Mutating a minibinder against DsbD

The target is the thiol:disulfide interchange protein DsbD from Pirellulaceae.

Target sequence: MVSLFLAAVLATVVSDQPVTQQNYAQAYQSAHDEGKPLVVVVGAEWCPACVTLKEQTIAQMKAEGEFSEVSMAIVDQDAEPALAAQLKRGQSIPQIIVFSPQTSGGWKRTQMTGFQTRATIRTVLKRAKQRILGS

Starting binder sequence: QQKHKKKVLLSNGNQAVEEDGPEDDKETAIEIGILIIIAIQEANKSGSIKNKKWAKKIYKEALKAIKKALNQ

Modelled complex:
Amino acid sequence: MVSLFLAAVLATVVSDQPVTQQNYAQAYQSAHDEGKPLVVVVGAEWCPACVTLKEQTIAQMKAEGEFSEVSMAIVDQDAEPALAAQLKRGQSIPQIIVFSPQTSGGWKRTQMTGFQTRATIRTVLKRAKQRILGS
Amino acid sequence: QQKHKKKVLLSNGNQAVEEDGPEDDKETAIEIGILIIIAIQEANKSGSIKNKKWAKKIYKEALKAIKKALNQ
């Protein structure tokens, strides 16, 4: 029972454009429309491992083109607590969720909890991309 | 037979745990639909929706996907 609430609020939001950042819904749309994996990173600004993951591990992988064929969203659990709670399995942060579209028409979800190395993230992304190509 | 989870690396306190989602695409379709609805509702509450026609469209598509999955 959310359509009336959504319609009313949509009418008021257009005039206050925030800084354009890719959020979860935008990243999902891009992944769905382009048939590519959706990578979601859940963390918080006060979390040192989350900052290291985002600003070092992920940033380095981006610089090397390892995310060029995926859509990515960063979810701050303080800014989007309900979304983060639904994405997380367990209380720990950071977490990385990879959604892979399936040729059968659905999605497969892979959950990574705790800090992740480049090698682990790379392996999960390769499998996600292979599911799209060769299913 | 089904497998609900597969561990890539066992934890020693600092290592990742990787779990595959359920085999049933219906459960994942419901999850993604719910995630979209929650994301739109939170963006709506914070005033951060930049394209209201797009938000309405994806919200409706998420509801439709959830209903379809529940009817299977």
């Amino acid at each position: 029972m959310v359509s009336l609430f959504l319609a009313a609020v949509l009418a008021t939001v257009v005039s206050d454009q925030p800084v354009t950042q890719q959020n979860y819904a935008q990243a999902y749309q891009s992944a769905h429309d382009e048939g590519k994996p959706l990578v979601v990173v859940v963390g918080a600004e006060w979390c040192p491992a989350c900052v290291t993951l985002k600003e070092q591990t992920i940033a380095q992988m981006k610089a090397e083109g390892e995310f060029s064929e995926v859509s990515m969203a960063i979810v701050d659990q303080d800014a989007e607590p309900a979304l983060a709670a639904q994405l997380k399995r367990g209380q720990s942060i950071p977490q990385i969720i990879v959604f892979s579209p399936q040729t059968s028409g659905g999605w497969k979800r892979t959950q990574m909890t705790g800090f992740q190395t480049r090698a682990t993230i790379r392996t999960v992304l390769k499998r996600a991309k292979q599911r799209i190509l060769g299913s | 037979q089904q497998k609900h989870k597969k561990k890539v690396l066992l934890s020693n306190g600092n290592q990742a745990v990787e779990e595959d989602g359920p085999e049933d695409d219906k459960e994942t379709a419901i999850e993604i639909g719910i995630l979209i609805i929650i994301a739109i509702q939170e963006a709506n509450k914070s005033g951060s929706i930049k394209n209201k026609k797009w938000a309405k469209k994806i919200y409706k598509e998420a509801l439709k996907a959830i209903k379809k999955a529940l009817n299977q």

All structures and binding effects described here are computed predictions, and none has been measured.

What does Glu19Asp+Asn44His do to the starting binder, the first template? It is predicted to bind worse. Binder Glu19 shares a backbone hydrogen bond with target Gln111, whereas the shorter Asp19 only grazes that region in a shifted pose. Position 44 loses its faint target contacts. The lost bond between strands is the likelier cause, although neither mutation is tested alone.

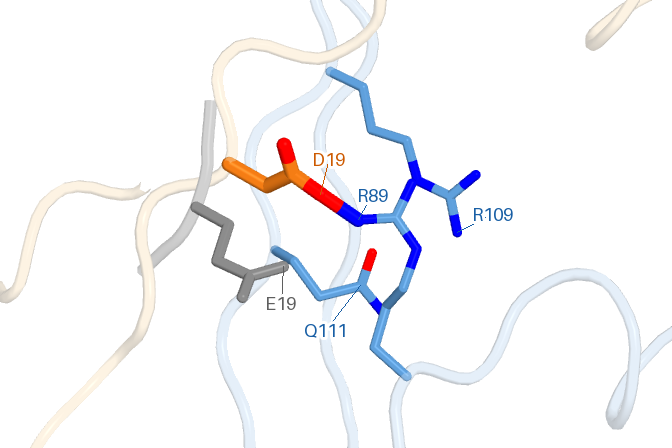
Glu19Asp, with the old side chain in gray, the new one in orange, and target Arg89, Arg109 and Gln111 in blue. Throughout, dashed lines are the polar contacts of just the one model drawn; some don't hold up in repeat predictions, and the text doesn't count them.

How does Ser11Lys+Ile58Met+Ala62Gly fare? It comes out far ahead in the prediction and becomes the template. In the binder's second helix, Ile58 hardly reaches the target, but Met58 rests against target Tyr28 and Gln29 as the pose shifts. Methionine's longer, flexible side chain plausibly closes a gap. Positions 11 and 62 make no lasting target contact before or after, but could contribute through the binder's fold.

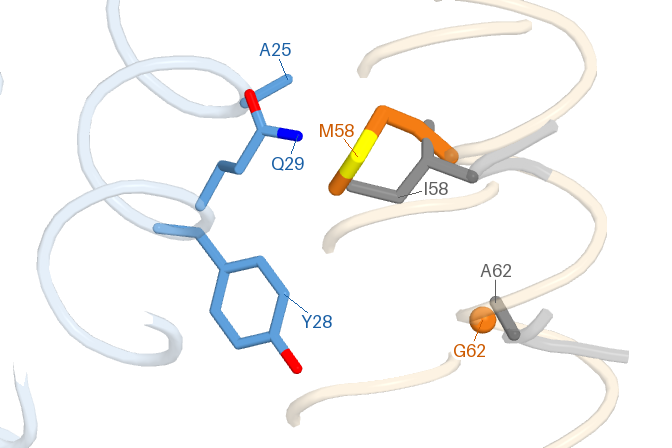
Ile58Met+Ala62Gly near target Ala25, Tyr28 and Gln29, with the old binder overlaid on the new pose.

What happens with Glu42Leu+Lys52His? The modelled interface deteriorates sharply, and the binder can no longer be placed reliably. In the template, binder Glu42 hydrogen bonds to the backbone of target Ala82 and Leu83, despite the like charge of target Glu80 nearby. A carboxylate suits the exposed backbone amides at the start of a helix, and leucine cannot bond to them. That loss probably matters more than replacing binder Lys52, which has no stable target partner.

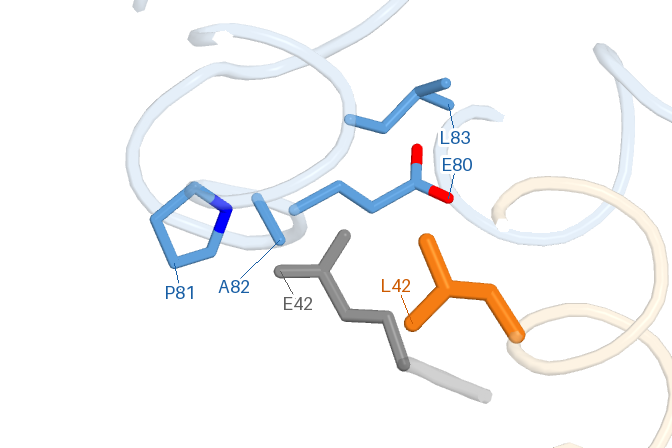
Glu42Leu beside target Glu80, Pro81, Ala82 and Leu83.

What is the effect of Leu35Lys+Leu63Phe? It is predicted to destabilize the complex severely, leaving no dependable pose. Binder Leu35 nestles among target Tyr24, Leu83, Gln86, Leu87 and Phe99. Burying a charged lysine in this mostly hydrophobic pocket would be costly, which may explain the result. Binder Leu63 lies off the interface, though a ring there could disturb the fold.

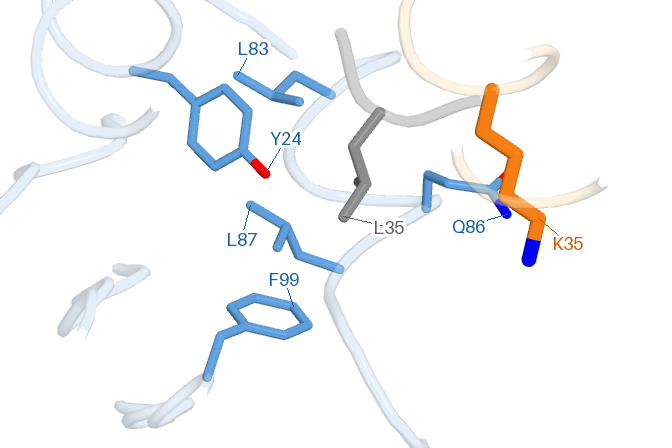
Leu35Lys overlaid on the earlier pose, among target Tyr24, Leu83, Gln86, Leu87 and Phe99.

How does Ile32Tyr+Tyr59Trp compare with the template? It underperforms badly in silico, and its placement is uncertain. Binder Ile32 fits against the aromatic target residues Tyr28, Phe99 and Trp107, while binder Tyr59 has no consistent target contact. Tyrosine at 32 may be too bulky or too polar for that space.

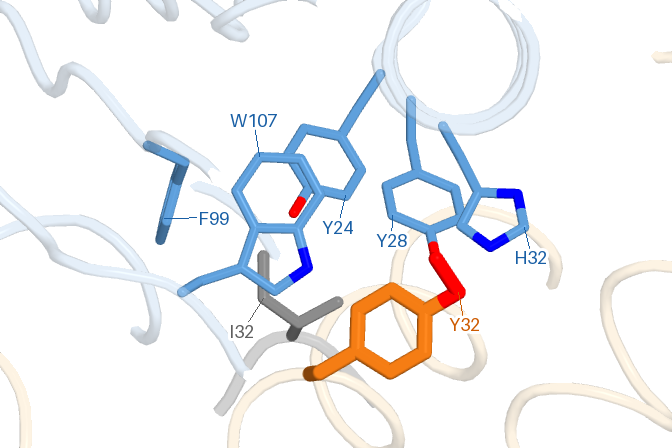
Ile32Tyr with target Tyr24, Tyr28, His32, Phe99 and Trp107.

What about Glu31Val+Lys50Ala+Trp54His? This mutant is predicted to bind much worse, with no trustworthy pose. Valine cannot keep binder Glu31's salt bridge to target Arg109. Histidine offers less surface than binder Trp54, which covers target Ala25 and Gln26 and hydrogen bonds to Gln29. Either loss could be responsible, whereas binder Lys50 has no regular contact to lose.

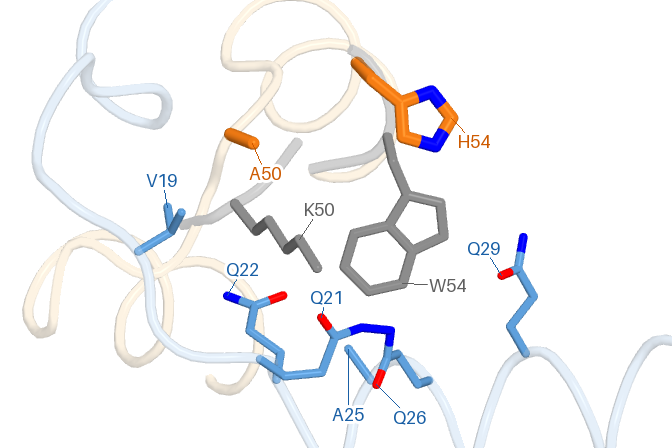
Lys50Ala+Trp54His overlaid on the earlier pose, with target residues including Ala25, Gln26 and Gln29.

Where does Asp20Glu+Glu42Phe+Lys56Tyr land? It comes out far behind in the prediction, without a well-defined complex. In the template, binder Asp20 only brushes target Lys108, and binder Lys56 is outside the interface. Suspicion again falls on position 42, since phenylalanine, like leucine, cannot reproduce glutamate's hydrogen bonds to the target backbone.

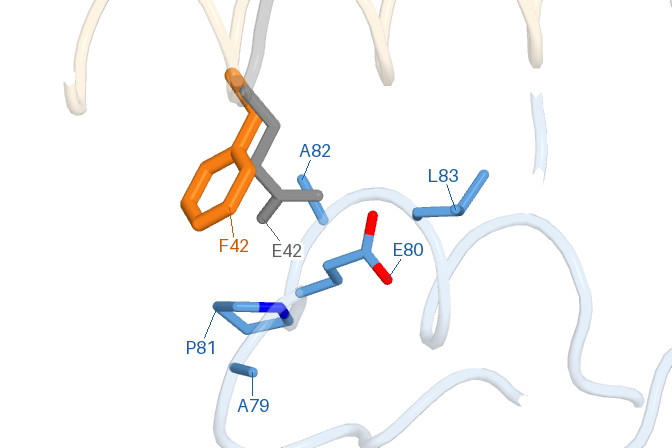
Glu42Phe overlaid on the earlier pose, beside target Ala79 through Leu83.

What does Ile40Met do? The modelled interface deteriorates. Both isoleucine and methionine make only marginal contact with target Ala25, so the contacts do not explain the decline.

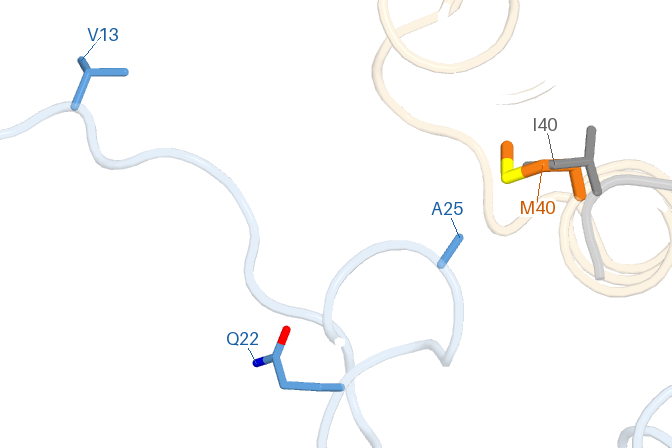
Ile40Met near target Val13, Gln22 and Ala25.

How does Val17Leu+Asp20Asn+Asn44Tyr perform? Predicted binding is about the same, so the template stays. Binder Leu17 leans on target Met112 and Val124, binder Asn20 hydrogen bonds with target Lys108 and Arg109, and binder Tyr44 meets target Phe5. However, the pose shifts, separating binder Leu10 from target Thr120 and breaking binder Glu18's salt bridge with target Arg131. The gains and losses may cancel.

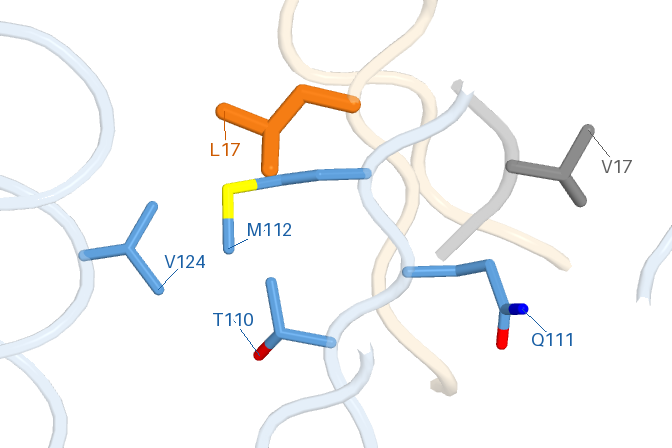
Val17Leu near target Thr110, Gln111, Met112 and Val124, with the old binder overlaid on the new pose.

What follows from Ala16Asp+Thr28Tyr+Lys52Met? The mutant is predicted to destabilize the complex greatly. Binder Thr28 sits against target Phe99 and Trp107, but the larger tyrosine lies against target Arg109 instead. In the shifted pose, binder Asp16 gains a backbone hydrogen bond with target Thr113, binder Glu18 loses its salt bridge to target Arg131, and position 52 stays unengaged. Leaving the aromatic patch may be the main cost, though the new charge at 16 could also matter.

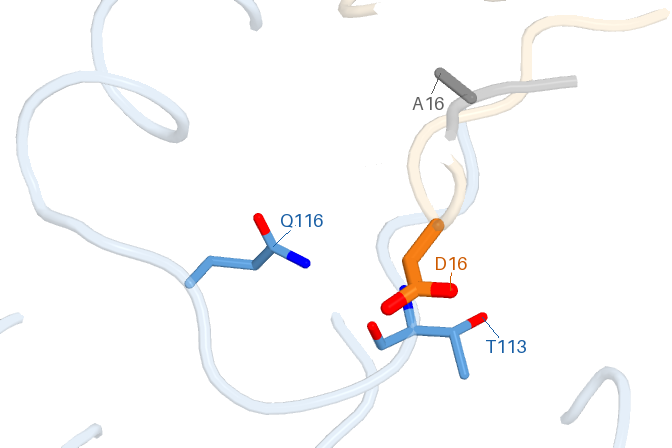
Ala16Asp near target Thr113 and Gln116, with the old binder overlaid on the new pose.

And Ile40Gln+Gly47Leu? It underperforms the template by a wide margin in silico and finds no convincing pose. Binder Ile40 scarcely meets target Ala25, and binder Gly47 has no persistent contact, so the interface offers little explanation. Glutamine might weaken the binder's own packing, or the loop might need glycine's flexibility.

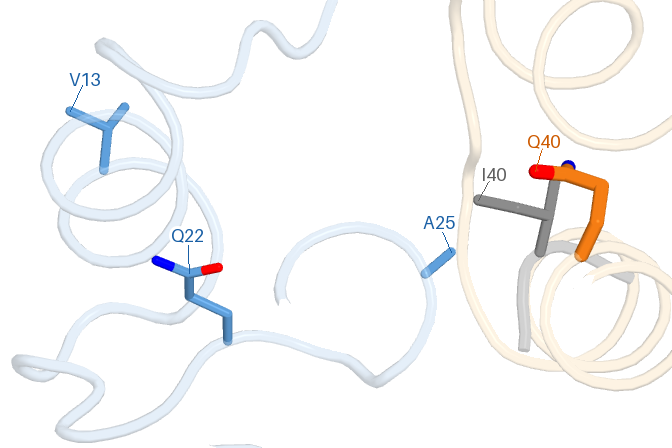
Ile40Gln near target Val13, Gln22 and Ala25.

What comes of Val17Glu+Asn44Asp? It finishes about level in the prediction and is not kept. Binder Glu17 retains valine's backbone hydrogen bond with target Gln111, and position 44 remains clear of the target. A bond made through the backbone can survive a change of side chain, which may explain the tolerance.

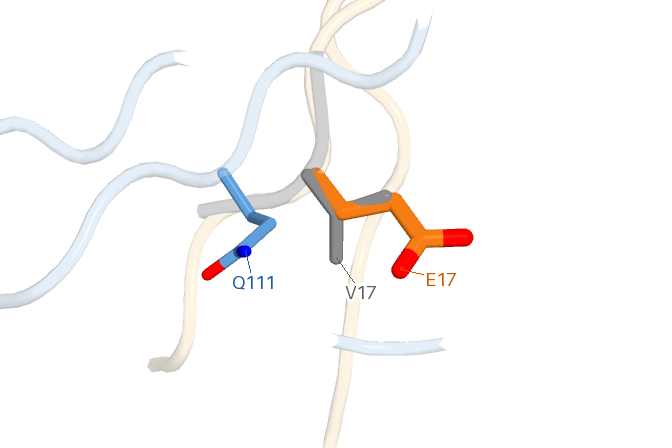
Val17Glu beside target Gln111.

How does Lys56Met+Ala65Ile fare? It is predicted to stabilize the complex, and both mutations join the template. Binder Ile65 reaches target Tyr28, which the small alanine does not, while position 56 remains off the interface. The pose also shifts: binder Val17 and Glu19 form backbone hydrogen bonds with target Thr113 and Gln111, respectively, while binder Leu10 leaves target Thr120. Extra hydrophobic cover for the tyrosine ring is a plausible, though unisolated, source of the gain.

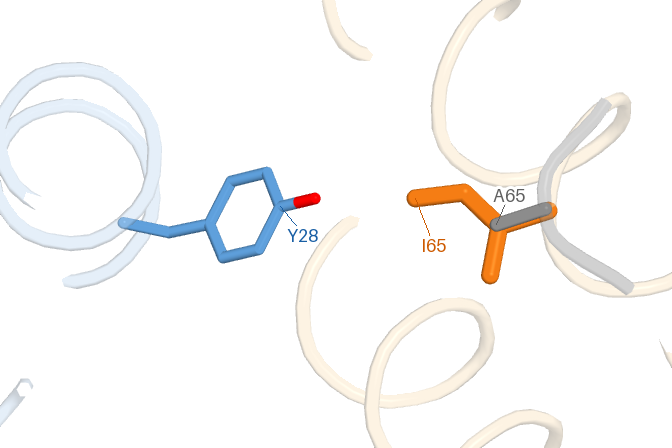
Ala65Ile beside target Tyr28.

What happens with Gln15Thr+Ile34Thr+Ala39Ile? It is predicted to bind far worse, and its position on the target is unresolved. Binder Ala39 tucks against target Tyr24 and Leu83, where isoleucine may not fit. Threonine at 34 offers less nonpolar surface than the isoleucine resting on target Gln86, while binder Gln15 has only slight contacts to lose. Crowding at 39 is a reasonable guess, but the effects cannot be separated.

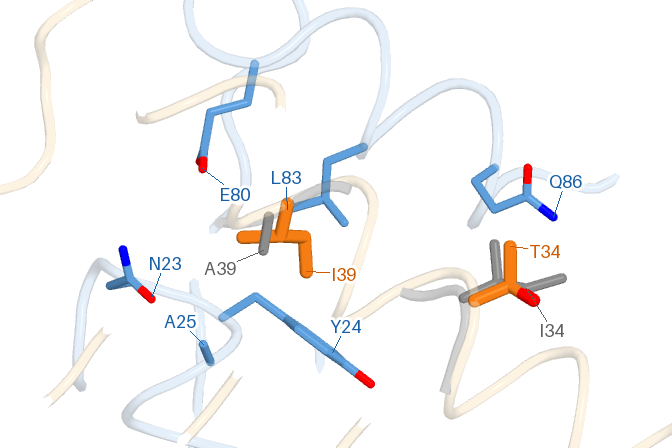
Ile34Thr+Ala39Ile overlaid on the earlier pose, with target residues including Tyr24, Leu83 and Gln86.

Where does Gln15Met+Val17Arg+Asp20Ser stand? It roughly matches the template in silico and is set aside. In this template, binder Asp20 forms salt bridges with target Lys108 and Arg127 and a hydrogen bond with Thr110, all of which serine loses. As the pose shifts, binder position 17 switches its backbone bond from target Thr113 to Gln111, and position 15 stays peripheral. The result suggests that those salt bridges contribute little overall.

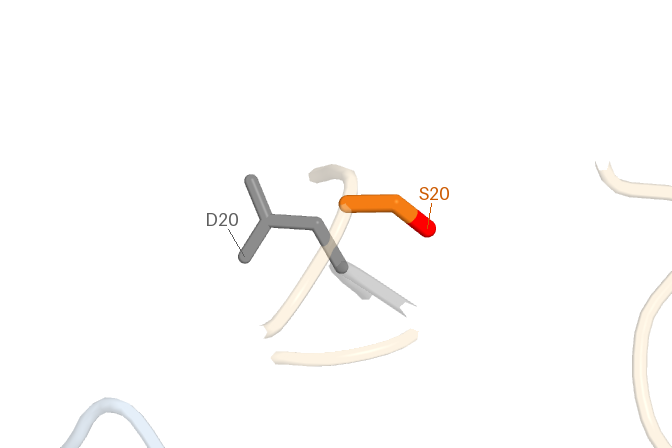
Asp20Ser, with the old binder overlaid on the new pose and no target residue near enough to draw.

What is the effect of Asp20Tyr? The modelled interface improves, and this mutant becomes the template. Binder Tyr20 gives up aspartate's salt bridges, hydrogen bonds to target Arg89, and lies along target Arg109 while pairing with its backbone. The shifted pose also brings binder Leu9 against target Arg127 and binder Gln15 against target Phe115. This single mutation accounts for the gain. Asparagine at 20 also pairs with target Arg109 in a mutant that comes out level, so the ring or its hydroxyl may make the difference.

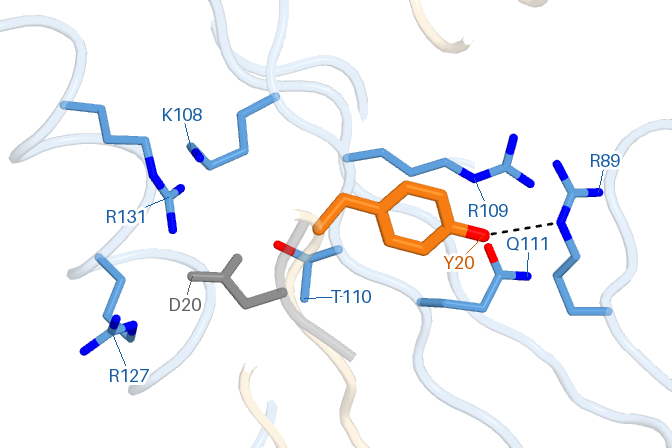
Asp20Tyr with target residues including Arg89, Lys108, Arg109 and Arg127.

What does Ile36Leu do? Predicted binding is essentially unchanged, and isoleucine stays. Binder Leu36 keeps the contact with target Tyr28 and adds target Tyr24 and Ala25, but binder Ile65 loses its own contact with that Tyr28 ring. One change may offset the other.

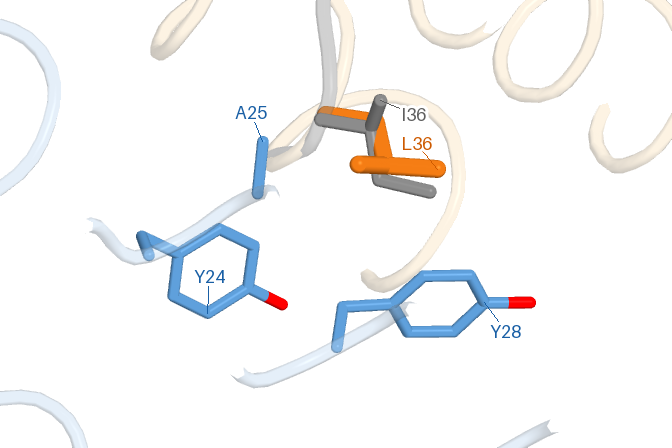
Ile36Leu beside target Tyr24, Ala25 and Tyr28.

Which design is best overall? It carries Ser11Lys+Asp20Tyr+Lys56Met+Ile58Met+Ala62Gly+Ala65Ile and is predicted to bind far better than the start, with a confidently modelled interface.

Final binder sequence: QQKHKKKVLLKNGNQAVEEYGPEDDKETAIEIGILIIIAIQEANKSGSIKNKKWAMKMYKEGLKIIKKALNQ

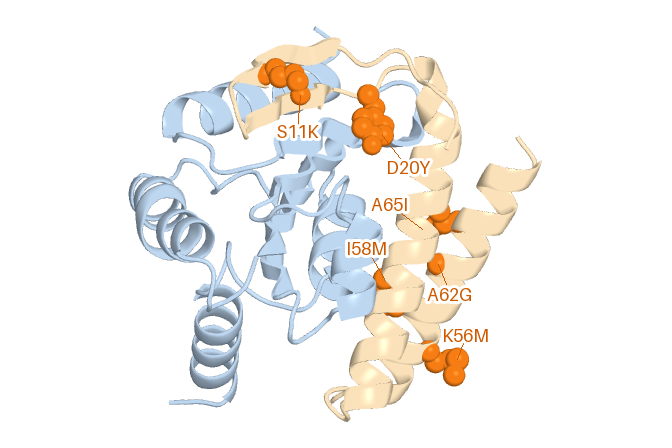
The final complex, with the target in pale blue, the binder in pale orange and side chains that differ from the start as orange spheres.

What does this target want from a binder? The predictions favor a first helix with a closely fitted, largely nonpolar face. Binder Thr28 and Ile32 meet target Phe99 and Trp107, binder Leu35 and the small Ala39 meet target Tyr24 and Leu83, and binder Ile34, Ile38 and isoleucine or leucine at 36 line the edges. Binder Glu31 and Glu42 add polar anchors, to target Arg89 and Arg109 and to the backbone of target Ala82 and Leu83, respectively.

On the binder's second helix, the predictions favor sizeable hydrophobic side chains, Trp54, Met58 and Ile65, over the target helix bearing Tyr28 and Gln29. The binder's second strand pairs through its backbone with target Gln111 and Thr113, tolerates varied side chains at 17, and does best with tyrosine following it at 20.

The mutants that fall behind in the prediction argue against charge at binder position 35, extra bulk at 28, 32 or 39, hydrophobic replacements for Glu42, and losing Glu31 and Trp54 together, although each of these lessons is inferred from combined mutations. Binder Ile40 is also best retained, despite having so little contact with the target.